A binder for this site on the DUF3368 domain-containing protein from Terriglobia faces a mixed chemical problem. Hydrophobic side chains and exposed backbone lie among arginines, a lysine and acidic residues, and any polar group that gets covered gives up contact with water. The starting design is a 65-residue minibinder that lays its second helix across this surface, with some help from its first. Every structure and binding outcome described here is computed rather than measured.

Target sequence: MIAVADTSPISYLVVIREIDLLPKLFAQVVVPRAVIAELLHEDAPEAVRGWASKLPPWISAQDNPVGLTVGMEKLQAGEQAAILLAESIAADMILIDEKSARRVASDRGLRVTGTLGVLGEAAARGLVELAPAIDRLRKTNFRYSPALLKAALDRYGHR

Starting binder sequence: SREERIREHQAELDSLLEAMRENERDYLENYLGDEQGLEDYEMIQEFLQDFVSFYEIRIEELEAQ

Structure prediction before any mutation:
């Protein structure tokens, strides 16, 4: 399973110290240079910048694809590059959190997951304890609702 | 067995799809016109869809073996 990752899922997984779940779930994790630039931005959390300055060997950093961004004008540069790259390499999945970007990716025929989907899948495989991971995620600016967290914990929190 | 694994994954996929239908019914019956209820509904649908995507790929991989 080949995944292309956007900035947001990488950033949250680094901050909650669960970034090493990605190579356990995916055979390849591919990241466009626009996403790497966003992870290195001065406004990114120090933990994220530190991680991005020394990418693990299981990350495949690739040049941003050249392509038409019609219908993506409102998305961040990393989101645009991730969508185009996922299409270019026929990735099995794109990891992306932002609602409009997820809709655009889905409308273009991509299979989408996000930070919570990664955590839920990892928990289903016994790779992470979902409740403690969600507790760490609550301490970030990750957008959620109590109803969403209850649904996730009810489905996978007992493992 | 490969066929048993496919059936197990299909059962989980069907459960996820039913959970999505239940979430929609709950929204329409109890929260129509409620801005927070719409947001909760949409977040739960996105989460469930993420899992649908994982199970669809797993089934495809098993069928291709």
């Amino acid at each position: 399973m080949i995944a292309v990752a956007d900035t947001s899922p990488i950033s949250y997984l680094v901050v909650i110290r669960e970034i090493d779940l990605l190579p356990k779930l995916f055979a390849q994790v591919v990241v466009p240079r626009a996403v790497i630039a966003e992870l290195l931005h001065e406004d990114a959390p120090e933990a994220v910048r530190g991680w991005a300055s020394k990418l693990p060997p299981w990350i495949s950093a690739q040049d941003n694809p050249v392509g038409l961004t019609v219908g993506m004008e409102k998305l961040q540069a990393g989101e645009q590059a991730a969508i185009l790259l996922a299409e270019s390499i026929a990735a099995d999945m794109i990891l992306i959190d932002e609602k409009s970007a997820r809709r655009v990716a889905s409308d273009r025929g991509l299979r989408v997951t996000g930070t919570l989907g990664v955590l839920g899948e990892a928990a289903a495989r016994g790779l992470v304890e979902l409740a403690p991971a969600i507790d760490r995620l609550r301490k970030t600016n990750f957008r959620y609702s109590p109803a969403l967290l209850k649904a996730a914990l009810d489905r996978y929190g007992h493992r | 067995s490969r066929e048993e694994r496919i059936r197990e994954h299909q059962a989980e996929l069907d459960s996820l799809l039913e959970a999505m239908r239940e979430n929609e019914r709950d929204y329409l019956e109890n929260y129509l016109g409620d801005e927070q209820g719409l947001e909760d509904y949409e977040m739960i649908q996105e989460f469930l869809q993420d899992f649908v995507s994982f199970y669809e790929i797993r089934i495809e991989e098993l069928e291709a073996q």

Each mutant is built on, and compared with, the working design, meaning the best binder up to that point.

## L16W

Binder L16, on the first helix, rests against target R155. If L16W is engineered into this binder, the target is predicted to find it a looser partner. The tryptophan reaches target Y156 as well as R155, but binder E12 loses its salt bridge to R155, and binder D40 lets go of target S145 and A147. The bulky ring may shift how the helices sit, and L16 stays.

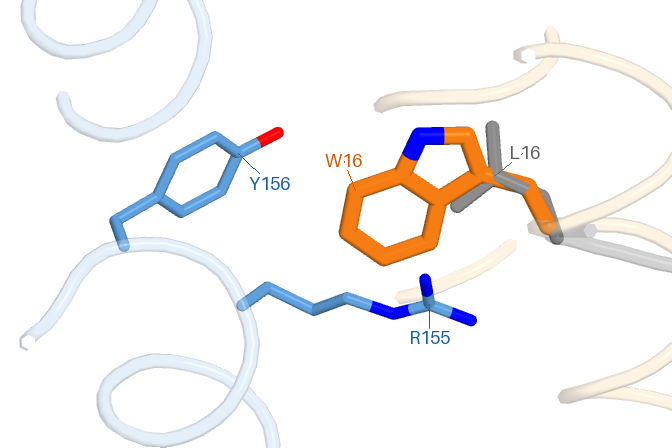
L16W, with the old side chain in gray, the new one in orange, and target R155 and Y156 in blue. Each close-up shows one of several predicted models, with close polar atoms joined by dashes; the discussion ignores those that don't recur across predictions.

## M43R

On the binder's second helix, M43 lies against target R143, Y144 and L148. Consider M43R, which tends to leave predicted binding alone. The arginine still touches L148 and hydrogen-bonds to the backbone of R143, but also brings a positive charge close to that target arginine. Gain and penalty plausibly cancel, and M43 is kept.

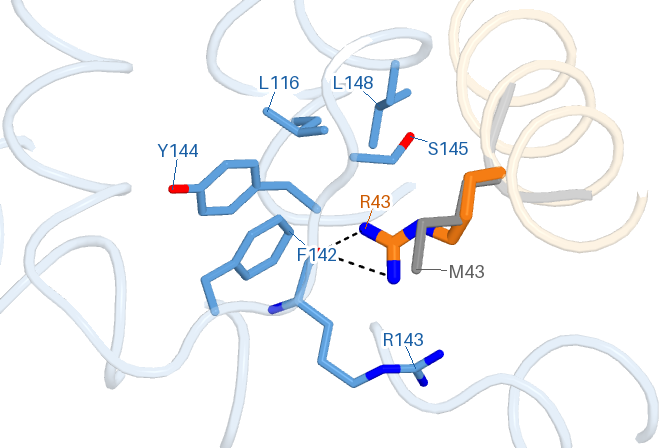
M43R beside target R143, Y144, S145 and L148.

## R58W

Binder R58 forms a salt bridge with target E121 while sitting near the like charge of target R125. Effect on affinity, R58W: none expected. The tryptophan hydrogen-bonds to E121 and touches target M1 and R125, and binder E61 also picks up M1. These gains may only repay the lost salt bridge and the cost of fitting a large ring. The mutation is set aside.

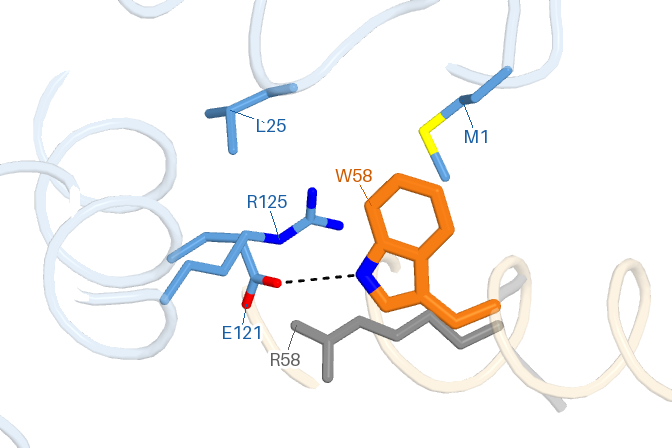
R58W among target M1, L25, E121 and R125.

## E39D

Binder E39 pairs its charge with target R143. With E39D in place, the target is expected to find the binder an essentially unchanged partner. Aspartate is a carbon shorter yet makes the same salt bridge, which suggests that reach is not limiting here. The working design retains E39.

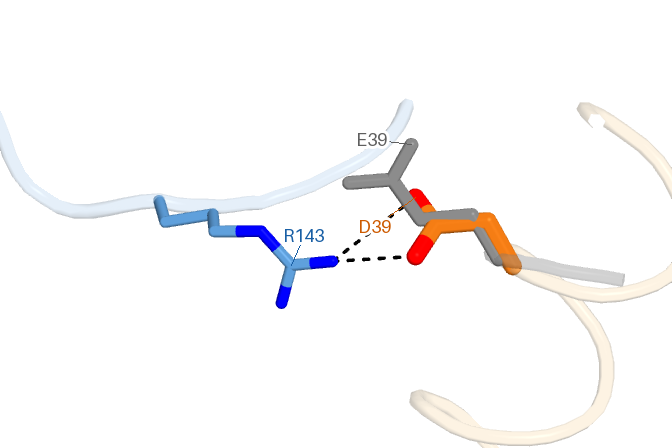
E39D next to target R143.

## F54N

The ring of binder F54 nestles among target M1, F26, M93, T113 and E121. Consider F54N, which tends to worsen modelled binding. Of those neighbours, asparagine touches only E121. A short polar amide is probably a poor cover for this largely hydrophobic patch, so F54 remains.

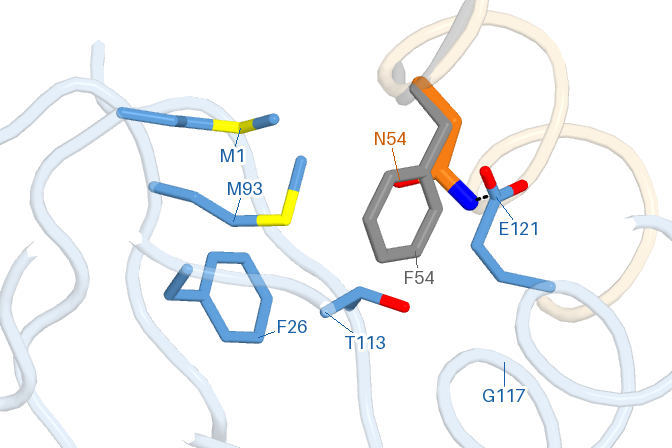
F54N with target M1, F26, M93, T113 and E121.

## F54G

F54G removes the same binder side chain from its place beside target M1, F26 and M93. Predicted effect on affinity: detrimental. Glycine only grazes M93, while binder I57 loses that residue and binder D50 loses target G117. The vacated space likely costs packing, and glycine's flexibility may also weaken the helix. F54 again stays.

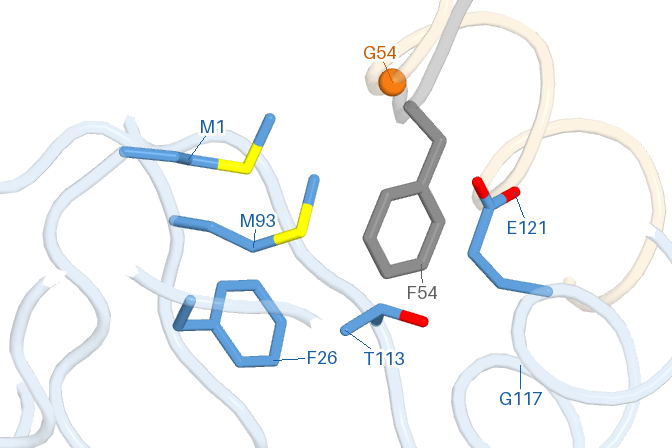
F54G with target M1, F26, M93 and G117.

## R58Y

Binder R58 is still attracted by target E121 and close to the positive target R125. If R58Y is engineered in, the target is predicted to find this binder a far tighter partner. The tyrosine lies against target M1 and E121 and hydrogen-bonds to both E121 and R125. It probably helps by replacing a repelled charge with a hydrophobic surface less bulky than tryptophan's. R58Y enters the working design.

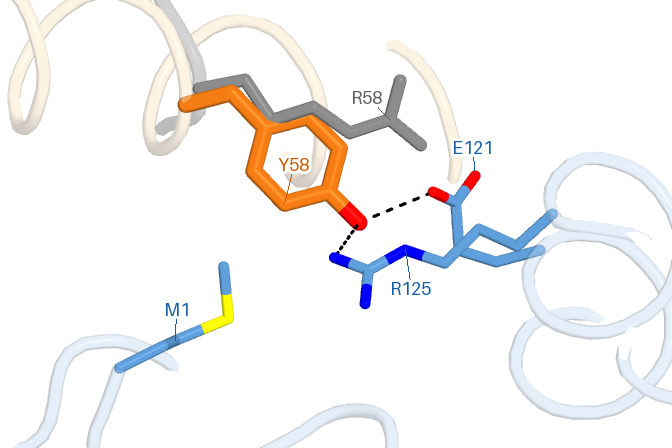
R58Y beside target M1, E121 and R125.

## Y58L

Binder Y58 now combines contact with target M1 and hydrogen bonds to target E121 and R125. Consider Y58L, which leaves computed binding about where it is. Leucine keeps only the M1 contact, so the tyrosine's hydrogen bonds appear dispensable. What both residues offer is an uncharged side chain of moderate bulk against M1. Y58 is retained.

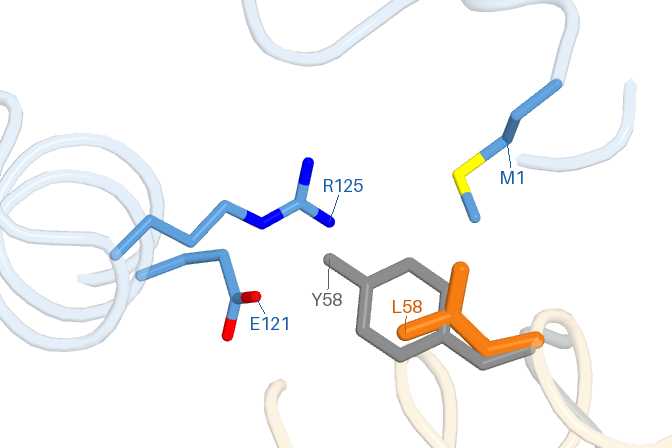
Y58L beside target M1, E121 and R125.

## D50P

Binder D50 makes a salt bridge with target R102 and hydrogen bonds to target T113 and the backbone of G114. Expected effect on affinity, D50P: severely detrimental. Proline touches target V112 and T113 but makes none of those polar bonds, and contacts fall away at binder E12, D40 and M43. Lacking a backbone NH, it probably distorts the helix in the middle of the interface. D50 stays.

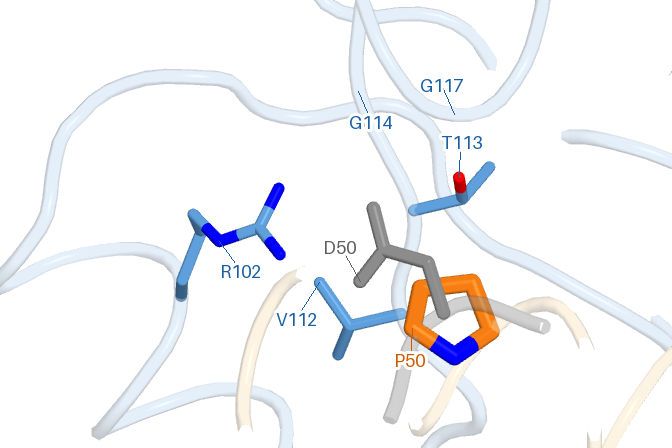
D50P with target R102, V112, T113 and G114.

## D50N

D50N keeps the shape of the binder aspartate that links target R102, T113 and G114, but removes its charge. The target is predicted to find this mutant a much looser partner. Asparagine hydrogen-bonds to R102 and touches target T113 and G117, but the G114 backbone bond is gone, and neither binder position 50 nor E46 forms a salt bridge with R102. The amide may fit poorly in a polar network arranged around a carboxylate. D50 is kept.

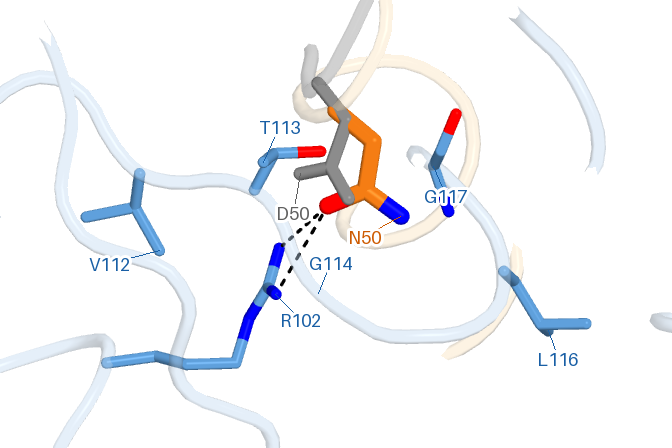
D50N with target R102, T113, G114 and G117.

## S53N

In the working design, binder S53 simply leans on target R111. Consider S53N, which tends to improve predicted binding. Asparagine keeps that contact and hydrogen-bonds to the backbone of target V112, while binder Y58 settles against target R125. Serine makes the V112 bond in the starting design, so the longer amide may just reach it more reliably. S53N is carried forward with R58Y.

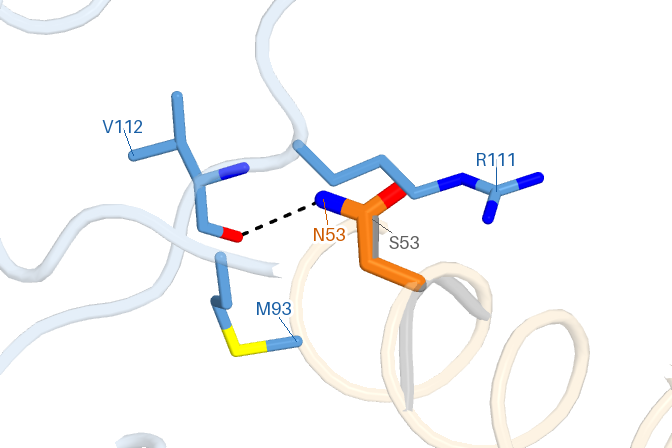
S53N near target M93, R111 and V112.

## I57T

Binder I57 sits among target M1, D92, M93 and R111. Effect on affinity, I57T: none expected. Threonine holds on to M1 and D92, gives up M93 and hydrogen-bonds to R111. A polar bond seems to compensate for a little lost packing, and the working design keeps I57.

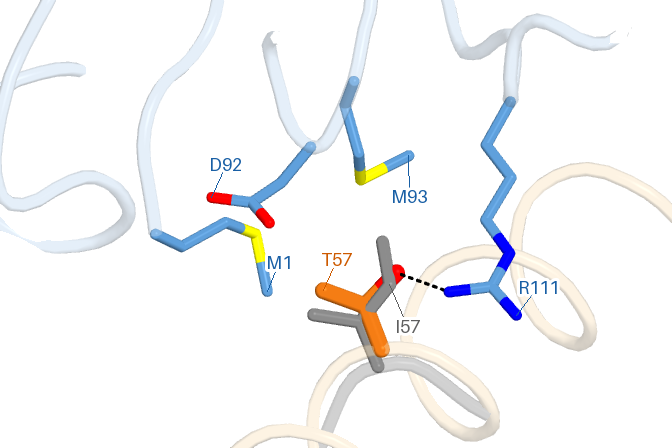
I57T among target M1, D92, M93 and R111.

## F54M

Binder F54 still covers target M1, F26, M93, T113 and E121. If F54M is introduced, the target is expected to hold the binder about as tightly as before. Methionine touches only M93 and E121, yet avoids the penalty seen with asparagine and glycine. The position apparently needs hydrophobic bulk more than an aromatic ring. F54 remains in place.

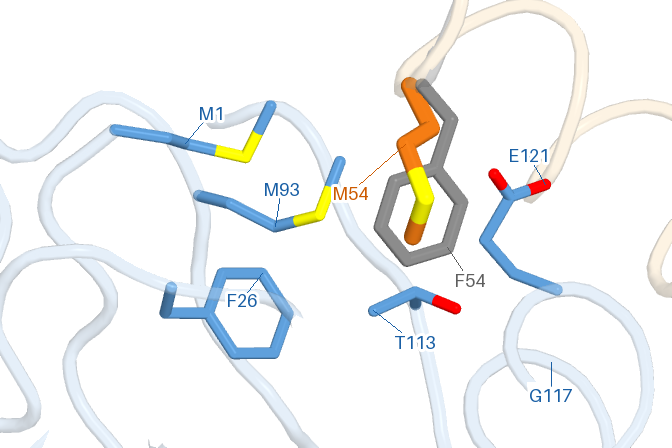
F54M with target M1, F26, M93, T113 and E121.

## F51L

Binder F51 presses against target G117, G120, E121 and Y156. Consider F51L, which tends to strengthen modelled binding. Leucine retains E121 and Y156, while binder F47 now reaches G117 and binder E12 hydrogen-bonds to Y156. The smaller side chain may let its neighbours seat more closely, even though it touches less of the target itself. F51L joins the working design.

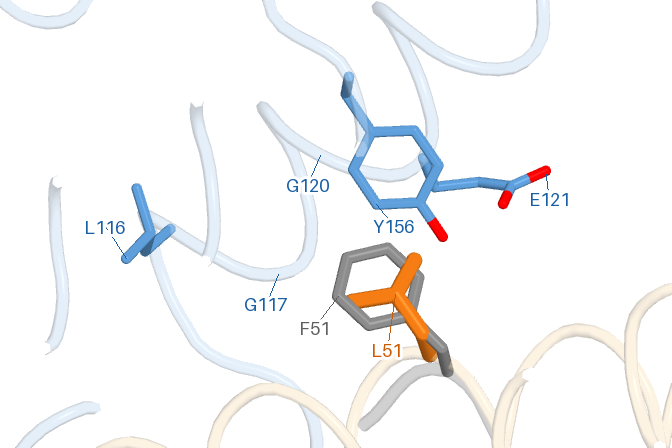
F51L beside target G117, G120, E121 and Y156.

## L51W

Binder L51 contacts target E121 and Y156. Predicted effect on affinity, L51W: strongly detrimental. Tryptophan keeps both, adds target A124 and R155, and hydrogen-bonds to E121, so the contacts alone do not explain the result. Crowding is a reasonable inference, since leucine, phenylalanine and tryptophan fare progressively worse as size increases. L51 stays.

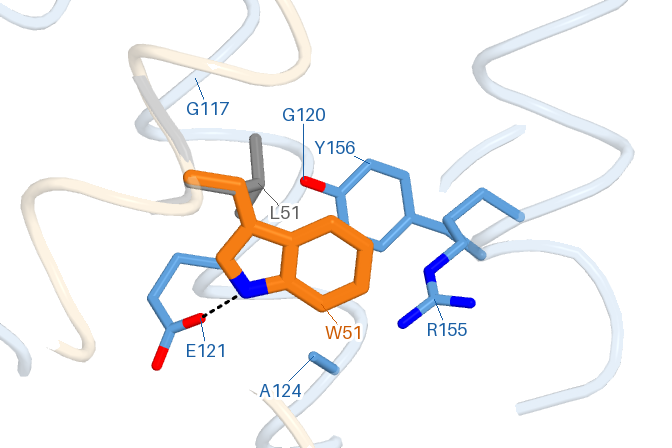
L51W beside target E121, A124, R155 and Y156.

## F47Y

Binder F47 occupies a hydrophobic surface formed by target L116, G117, G120, L148, A152 and Y156. With F47Y engineered in, the target is predicted to find the binder a similar partner. Tyrosine keeps all of these except Y156, and its hydroxyl gains no hydrogen bond to the target. The shared ring presumably does the work, and F47 is retained.

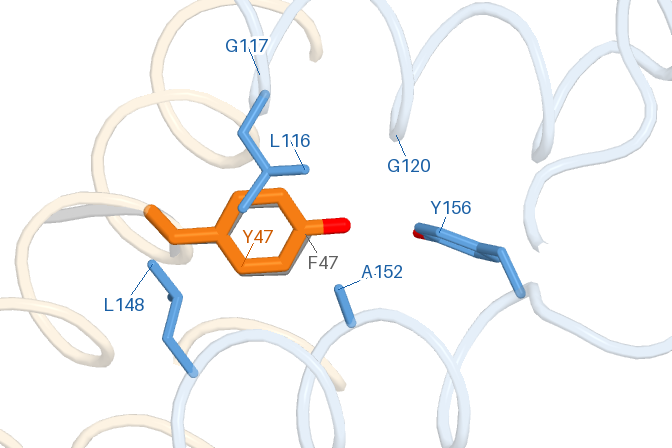
F47Y among target L116, G117, G120, L148, A152 and Y156.

## D50S

Binder D50 pairs with target R102, touches T113 and hydrogen-bonds to the backbone of G114. Consider D50S, which tends to leave computed binding alone. Serine hydrogen-bonds to R102 and touches T113, while the binder's E46 gains a backbone hydrogen bond with R102 and its N53 reaches target M93.

Lost charge is therefore unlikely to explain D50N by itself. A small hydroxyl may fit where an amide does not, although the working design has also changed between those mutants. D50 is kept.

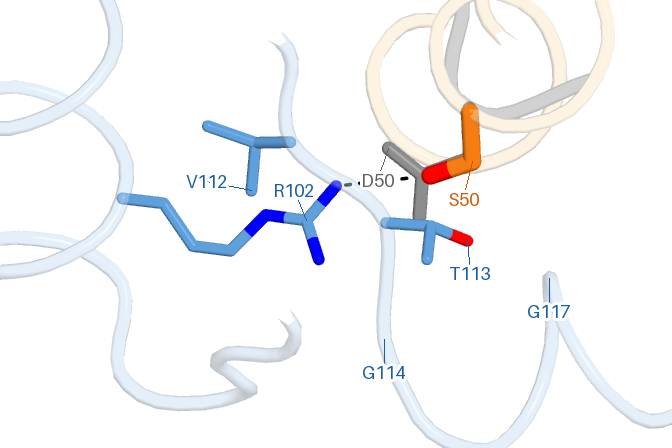
D50S with target R102, T113 and G114.

## L48Y

Binder L48 only brushes target R155. Effect on affinity, L48Y: none expected. Tyrosine makes no more than glancing contact with target A151 and R155, so this position probably lies too far to the side to matter much. L48 remains.

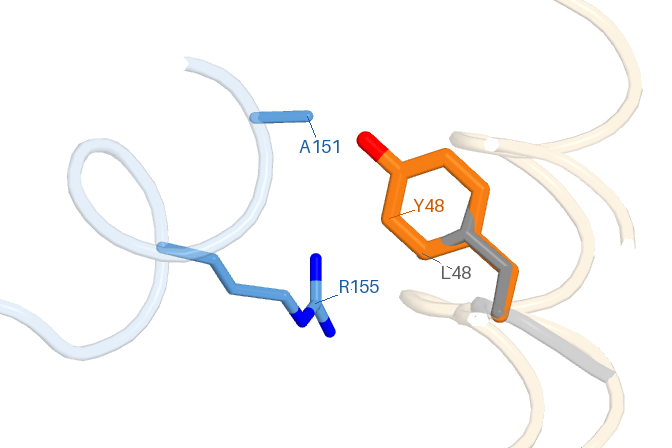
L48Y near target A151 and R155.

## The resulting design

The best design of the series is F51L/S53N/R58Y. It is predicted to bind far better than the start, and its interface is modelled with confidence.

Final binder sequence: SREERIREHQAELDSLLEAMRENERDYLENYLGDEQGLEDYEMIQEFLQDLVNFYEIYIEELEAQ

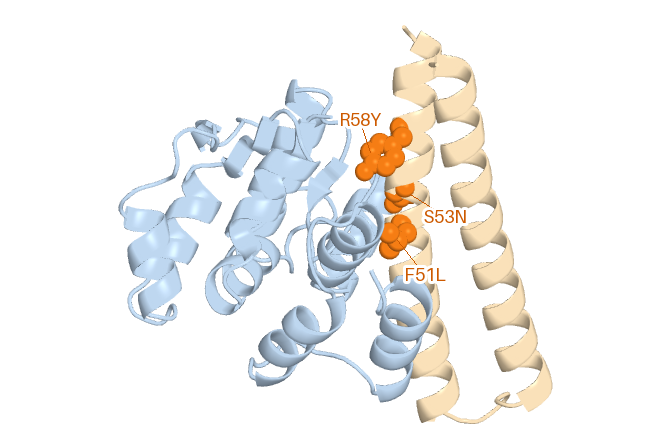
The whole final complex, with the target in pale blue, the binder in pale orange and the side chains changed by F51L/S53N/R58Y as orange spheres.

## What this target wants

The predictions favor a hydrophobic stripe along the binder's second helix, with each side chain sized to its place. Position 47 takes phenylalanine or tyrosine against target L116, L148 and A152, while position 51 does best with the more compact leucine. Position 54 needs hydrophobic bulk, phenylalanine or methionine, near target M93. Position 58 prefers tyrosine or leucine against target M1 over arginine or tryptophan.

Alongside the stripe, the predictions favor aspartate or serine at binder position 50, facing target R102, and asparagine at 53, reaching the backbone of target V112. The binder's E12, E42, E46, E56 and E60 meet the target's basic residues, although no mutant tests their value. Binder positions 39, 43, 48 and 57 tolerate the substitutions tried.

The changes to avoid in the binder, as modelled, are tryptophan at 16 or 51, glycine or asparagine at 54, and proline or asparagine at 50. On this surface, a side chain's fit appears to count for more than how much of the target it touches.